# Mutating a nanobody against HigA

The target is killer suppression protein HigA from an unclassified Mesorhizobium, possibly a single domain of it.

Target sequence: MELAFNRIALRRLCESSIAMEDEFGLDVAKALMALLAELRAADCIDDLPDVDMTPTKGLGQSTSIQVTAGVFLKIQVNHTTPPMDASQAILWGKVSRIKIMDISDER

Starting nanobody (the binder, numbered sequentially along its chain): EVQLVESGGGLVQAGGSLRLFCAASGFTVSNYWIAWLRQAPGKRREWVALITTGGNTYYADSVKDRFTISRDNAKNTVSLQMNSLKPEDTAIYFCARVESPFRRLWGQGTQVTVSS

The predicted pose of the binder on its target:
Amino acid sequence: MELAFNRIALRRLCESSIAMEDEFGLDVAKALMALLAELRAADCIDDLPDVDMTPTKGLGQSTSIQVTAGVFLKIQVNHTTPPMDASQAILWGKVSRIKIMDISDER
Amino acid sequence: EVQLVESGGGLVQAGGSLRLFCAASGFTVSNYWIAWLRQAPGKRREWVALITTGGNTYYADSVKDRFTISRDNAKNTVSLQMNSLKPEDTAIYFCARVESPFRRLWGQGTQVTVSS
Repeated sequence: MELAFNRIALRRLCESSIAMEDEFGLDVAKALMALLAELRAADCIDDLPDVDMTPTKGLGQSTSIQVTAGVFLKIQVNHTTPPMDASQAILWGKVSRIKIMDISDER
Repeated sequence: EVQLVESGGGLVQAGGSLRLFCAASGFTVSNYWIAWLRQAPGKRREWVALITTGGNTYYADSVKDRFTISRDNAKNTVSLQMNSLKPEDTAIYFCARVESPFRRLWGQGTQVTVSS
């Protein structure tokens, strides 16, 4: 998928293994590295076999993906015209562009 | 000039052992995450083992307890000890300097072939 970042500081953090390790510790950094690499490589979010998403159907174009216990990657659909079904639920299988909004550390 | 060069690959019978080496030049291996990845014919490249700047190590489930990654700071090398080899371990093995989820410096790779 095409990945964008909500802000420069978040992009710099996600583009550095060392920065992620320093910020979150090694276990979180490894999981976050794997998740971001899988998101980039996948055609859509439904192609990710082990992604634990918070259920977000309907008008919301945002969701959280669990990285590890208490740590979440917040993402948003990044299409000019978001793919939706007749009920205006996001068709995640057709989402090919996302924005990384934040990393929530609730540990 | 920044380079990674893998060596130590070859043909080995199932149940055997090999030790792979990754020699770095132009940078210090202890300042980066260094990984071993492998690519079997017709498959995507998959991660195998990782050593961090602090010397912590991680392994793919398929190789856990059989493979050991280690670092020699004096020689500026990272190695992969592979024990109890199986035919499914047959692949080209690459070492990488892992800078981000999206950016890696790769070596040329070394072939490991495990016969039954």

All structures and outcomes here are computed predictions, not measurements.

## 1. W33->P

The CDR1 mutation W33->P greatly reduces predicted binding. The tryptophan rests against target S17, E21, L26, A29, K30 and M33 and hydrogen-bonds to E21. Proline has neither that broad surface nor a hydrogen-bond donor, which may be why the variant finds no reliable pose.

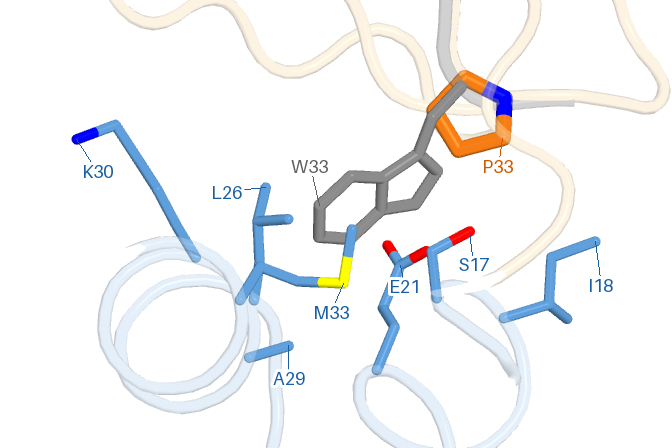
W33->P overlaid on the earlier pose near target E21 and M33, with the old side chain gray, the new one orange and target residues blue. Dashes in these pictures mark polar contacts in a single prediction; only those that persist from model to model count as bonds in the text.

## 2. R104->G

With R104->G in CDR3, the binder outperforms the starting design in silico and becomes the working design. The arginine only grazes target A37, and glycine makes no lasting contact. Removing a bulky, charged side chain may help the loop settle, but the contacts do not show this.

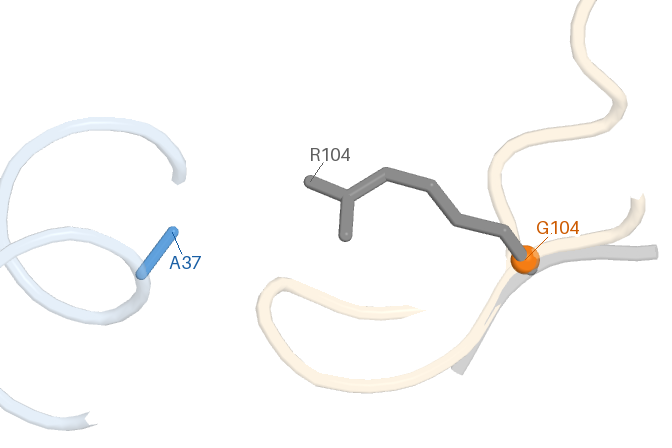
R104->G beside target A37.

## 3. E99->D

Predicted binding falls sharply with E99->D in CDR3. The shorter acid keeps the backbone hydrogen bonds to target S17. Elsewhere, binder W33 gains contact with target K30, while binder T52 loses its packing on target E21. These small shifts do not readily explain so large a drop.

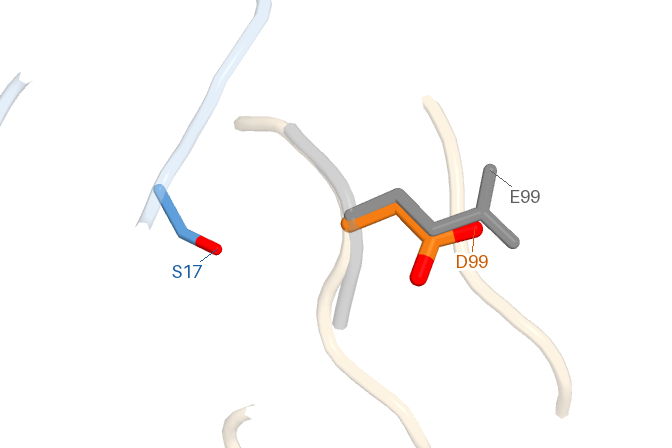
E99->D beside target S17.

## 4. E99->D and S100->P

This CDR3 pair underperforms the working design by a wide margin in silico. Originally, the backbone of binder E99 bonds to target S17, and binder S100 lies against target E15. The variant has no dependable placement. Proline could distort the loop, but E99->D is already costly alone, so proline's share is unknown.

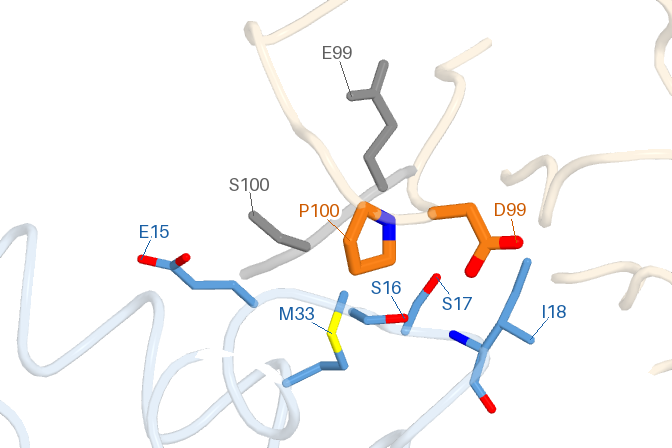
E99->D and S100->P overlaid on the earlier pose near target E15, S17 and M33.

## 5. F102->E

F102->E in CDR3 leaves predicted binding much reduced. The phenylalanine packs against target L3, F5, E15, L36 and R40, a patch that combines nonpolar side chains with long charged ones. With glutamate, no convincing complex forms. Replacing the ring with a charge probably suits this patch poorly, despite the nearby arginine.

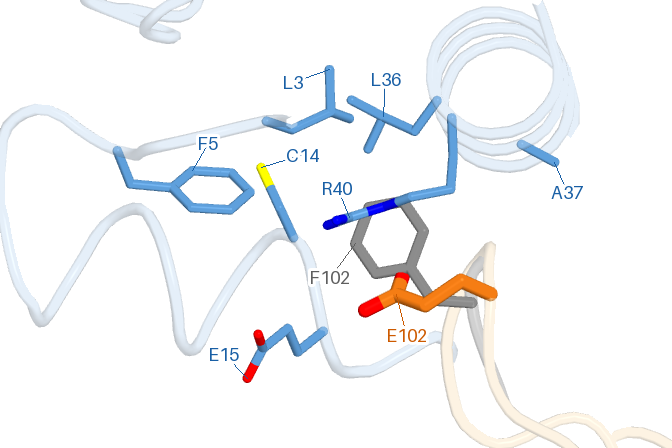
F102->E among target L3, F5, E15, L36 and R40.

## 6. W33->Y

W33->Y underperforms heavily in silico. In the working design, the tryptophan covers target S17, E21, L26, A29 and M33 and donates a hydrogen bond to E21. Tyrosine is also an aromatic donor, yet its pose is uncertain. The site seems to depend on the size and geometry of the indole ring.

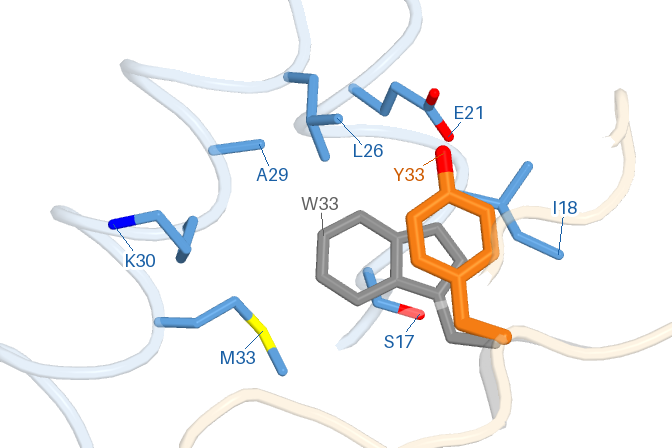
W33->Y overlaid on the earlier pose near target E21, L26 and M33.

## 7. T57->S

The CDR2 mutation T57->S reduces predicted binding. Threonine brushes target L26, whereas serine makes no steady contact, and binder E99 also loses a backbone hydrogen bond to target S17. The missing methyl group may matter for supporting CDR2, since branched side chains restrict the local backbone.

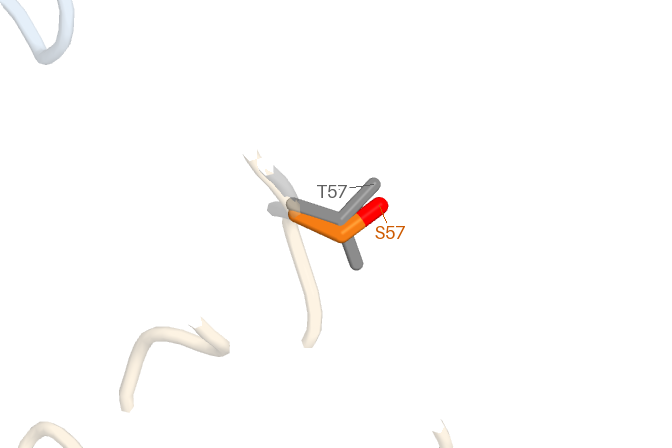
Close-up of T57->S, with no target residue near enough to draw.

## 8. F102->M

Predicted binding is far lower with F102->M. The ring's packing on target L3, F5, E15, L36 and R40 gives way to an unresolved pose. Methionine is nonpolar but flexible, so this step suggests that the patch needs a flat, rigid shape as well as hydrophobicity.

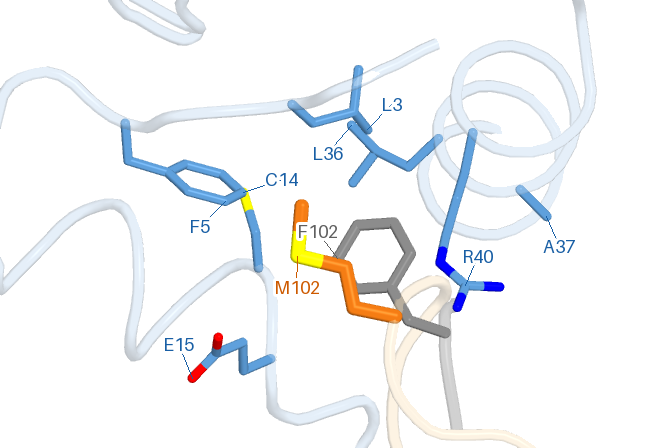
F102->M among target L3, F5, L36 and R40.

## 9. T57->I

T57->I improves predicted binding and joins R104->G in the working design. Like threonine, isoleucine only skims target L26, so direct contact does not account for the gain. Both residues branch at the beta carbon, unlike serine, and a larger branched side chain may brace this part of the binder better.

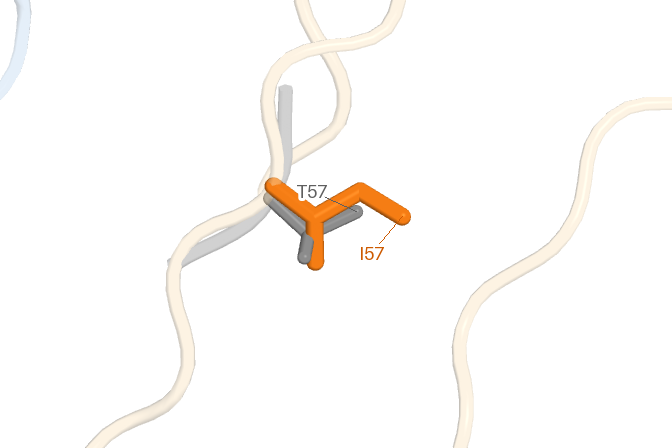
Close-up of T57->I, with no target residue near enough to draw.

## 10. V98->K

The binder underperforms badly in silico with V98->K in CDR3. Valine meets the target through a backbone hydrogen bond to S17. Lysine could in principle keep that bond, yet the variant cannot be placed with confidence. The original contact does not explain why.

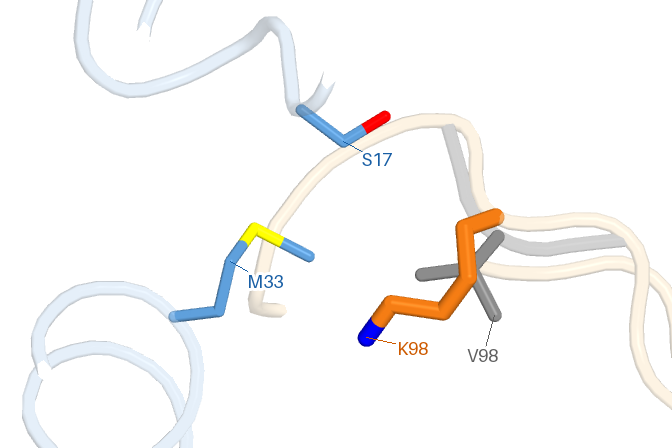
V98->K overlaid on the earlier pose near target S17 and M33.

## 11. P101->A

P101->A in CDR3 strongly reduces predicted binding. Proline sits on a nonpolar helical surface formed by target M20, M33, L36 and A37. Alanine keeps M33, L36 and A37 but no longer reaches M20. The loss probably reflects both poorer filling of this site and a less rigid loop.

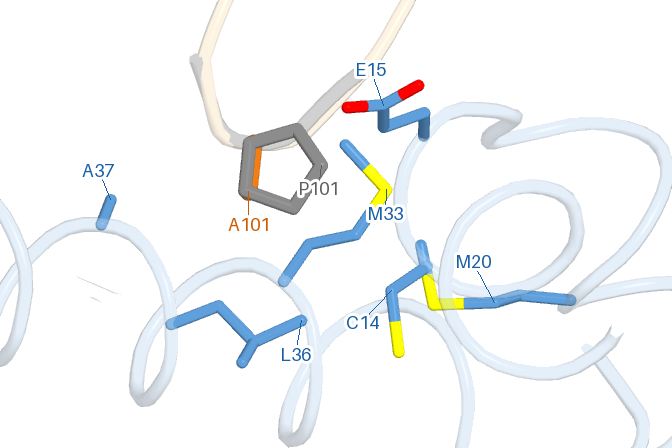
P101->A among target M20, M33, L36 and A37.

## 12. W33->A

With W33->A, predicted binding drops steeply. A methyl group cannot replace the indole's hydrogen bond to target E21 or its packing on S17, E21, L26, A29 and M33. No trustworthy pose remains, consistent with the tryptophan acting as an anchor.

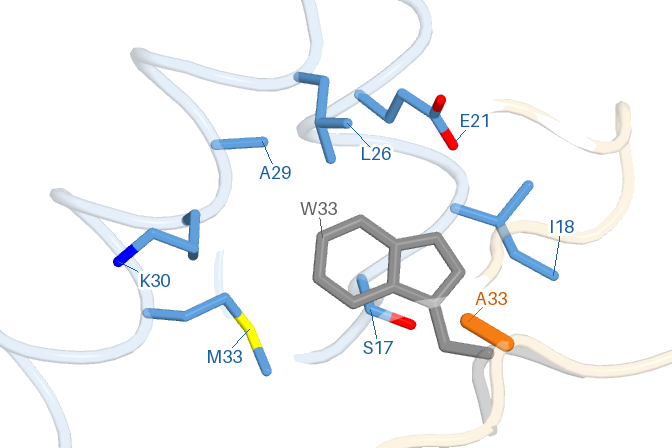
W33->A overlaid on the earlier pose near target S17, E21, L26 and M33.

## 13. S100->Y and P101->W

Together, S100->Y and P101->W underperform the working design severely in silico. The compact serine touches target E15, and the proline nestles against target M20, M33, L36 and A37. With the aromatic replacements, the binder has no well-defined position. Crowding is plausible, although this step cannot assign it to either mutation.

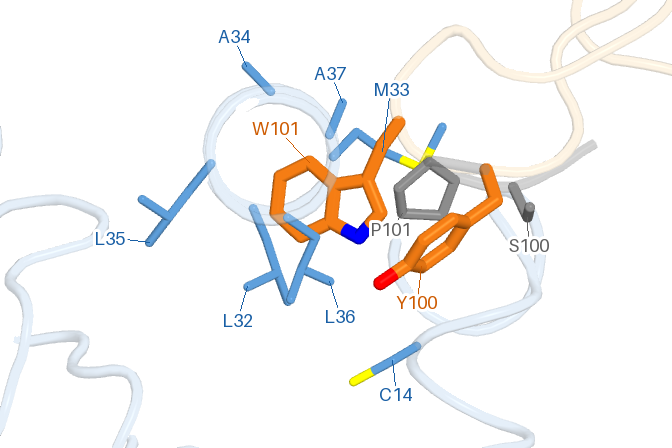
S100->Y and P101->W overlaid on the earlier pose near target C14, M33, L36 and A37.

## 14. P101->L and F102->Y

Predicted binding is greatly reduced by P101->L with F102->Y. The original residues span the target surface from M20 and M33 to L3, F5 and R40, and the variant yields no credible pose. Leucine removes proline's backbone constraint, while tyrosine adds a hydroxyl at a largely nonpolar patch. Either or both could be responsible.

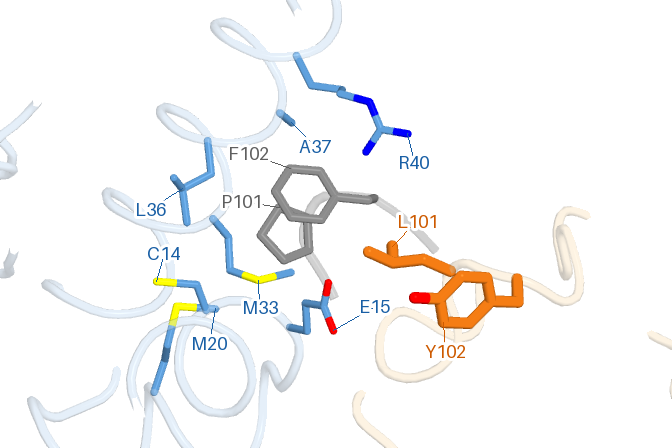
P101->L and F102->Y overlaid on the earlier pose near target M20, M33, L36 and R40.

## 15. V98->K and E99->D

The combination of V98->K and E99->D outperforms the working design in silico, and both are carried forward. The two positions keep their backbone hydrogen bonds to target S17, and the lysine adds packing on target M33, presumably through its hydrocarbon stem. Binder W33 gains contact with target K30, and framework W47 with target K30 and M33.

Each mutation alone is strongly unfavorable in the predictions (steps 3 and 10, the former before T57->I). The pair therefore appears to be coupled, perhaps because the shorter acid accommodates the long lysine within the loop.

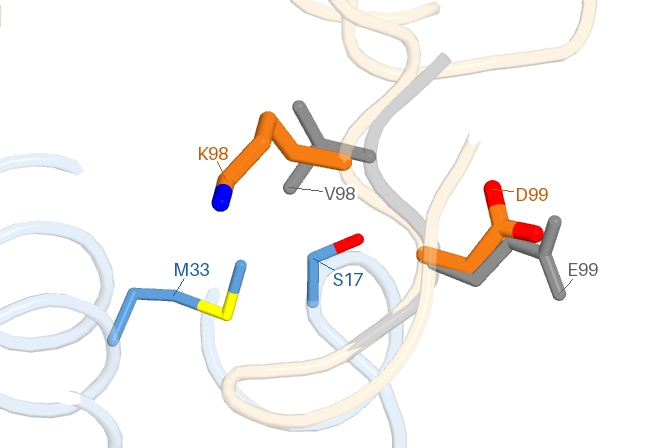
V98->K and E99->D beside target S17 and M33.

## 16. W33->M and Y58->Q

W33->M with the CDR2 mutation Y58->Q causes a large fall in predicted binding. Both original rings lie against target K30, and the tryptophan also supplies its wider packing and its hydrogen bond to target E21. The flexible replacements leave the pose in doubt. Earlier steps make the loss of tryptophan a likely cause, but neither mutation is tested alone.

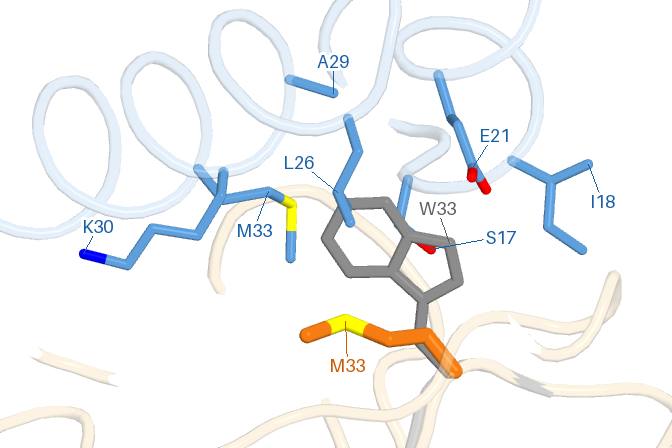
W33->M overlaid on the earlier pose near target E21, K30 and M33.

## 17. P101->G

In silico, P101->G underperforms by a long way. Proline in the working design contacts target C14 as well as M20, M33, L36 and A37, whereas the glycine variant has no secure pose. Glycine offers no side chain and frees the backbone, so it probably gives up both the filling and the rigidity that alanine partly loses.

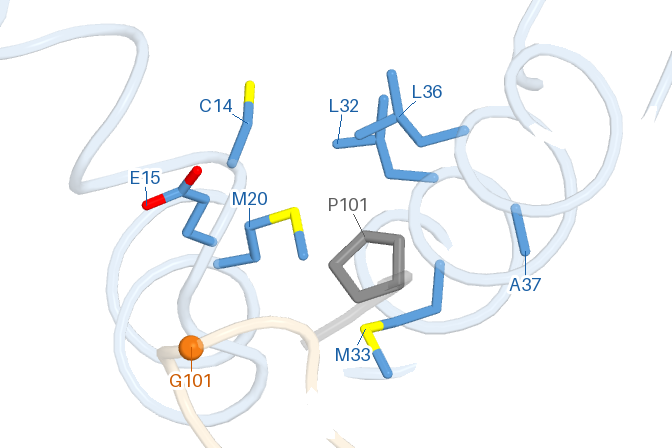
P101->G overlaid on the earlier pose near target C14, M20, M33, L36 and A37.

## 18. N56->Y and F102->Y

Predicted binding is much weaker with N56->Y in CDR2 and F102->Y in CDR3. Binder N56 hydrogen-bonds to target E21, but its replacement only grazes E21 and L26. Binder Y102 retains target L3, L36 and R40 while losing F5 and E15. In the framework, R44 also loses target P49, and W47 loses target M33. Both mutated sites give up contacts, so their effects cannot be separated.

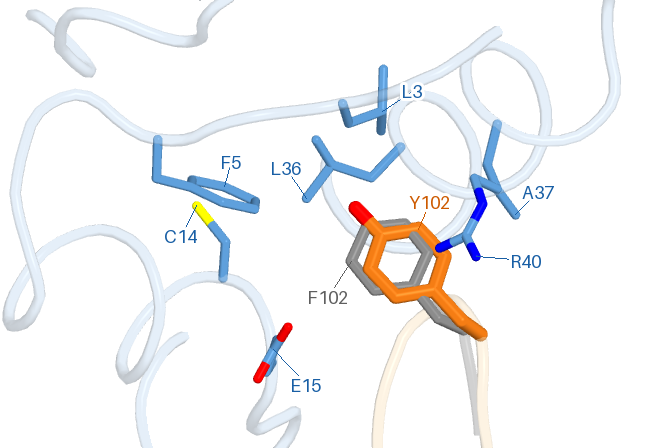
F102->Y among target L3, F5, E15, L36 and R40.

## 19. K98->Y

K98->Y markedly underperforms the working design in silico. Tyrosine preserves both the backbone hydrogen bond to target S17 and the packing on target M33, although framework R44 loses contact with target P49. The local contacts do not explain the drop. Lysine's charge or flexibility may be what suits the neighboring binder D99.

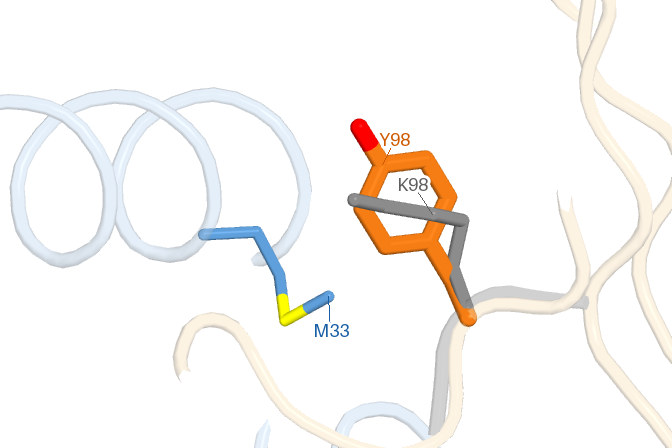
K98->Y beside target M33.

## The best design and what the target favors

The best design comes from step 15 and carries T57->I, V98->K, E99->D and R104->G. It far outperforms the starting nanobody in silico, and its interface is predicted with confidence.

Final sequence: EVQLVESGGGLVQAGGSLRLFCAASGFTVSNYWIAWLRQAPGKRREWVALITTGGNIYYADSVKDRFTISRDNAKNTVSLQMNSLKPEDTAIYFCARKDSPFRGLWGQGTQVTVSS

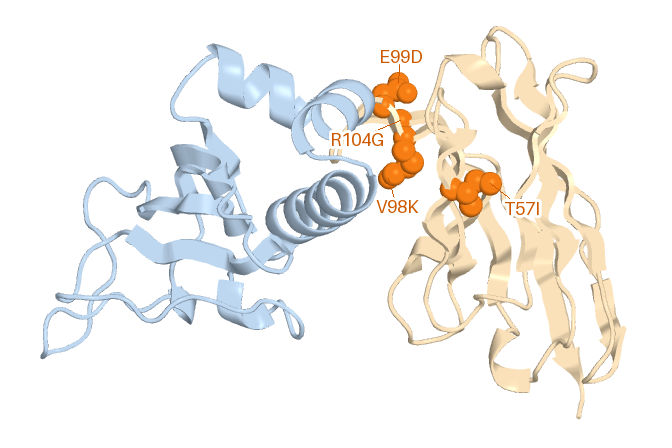
The final complex, with the target pale blue, the binder pale orange and side chains that differ from the start as orange spheres.

The predictions favor an interface built on binder W33, P101 and F102. Position 33 calls for tryptophan, which covers the helical surface around target L26 and M33 while hydrogen-bonding to E21. Position 101 suits a compact, rigid proline against target C14, M20, M33, L36 and A37. Position 102 prefers phenylalanine's flat, nonpolar ring against target L3, F5 and L36.

Around this core, the backbone at binder positions 98 and 99 bonds to target S17, with lysine and aspartate favored as a pair. Binder T52 and N56 hydrogen-bond to target E21, binder W47 and Y58 pack on target K30, and framework R44 forms a salt bridge with target E38, though none of these is tested alone. At the margins, the predictions prefer isoleucine at binder position 57 and glycine over arginine at 104.

They disfavor replacing binder W33, P101 or F102, even with similar residues, as well as serine at 57, tyrosine at 98, and introducing K98 or D99 without the other.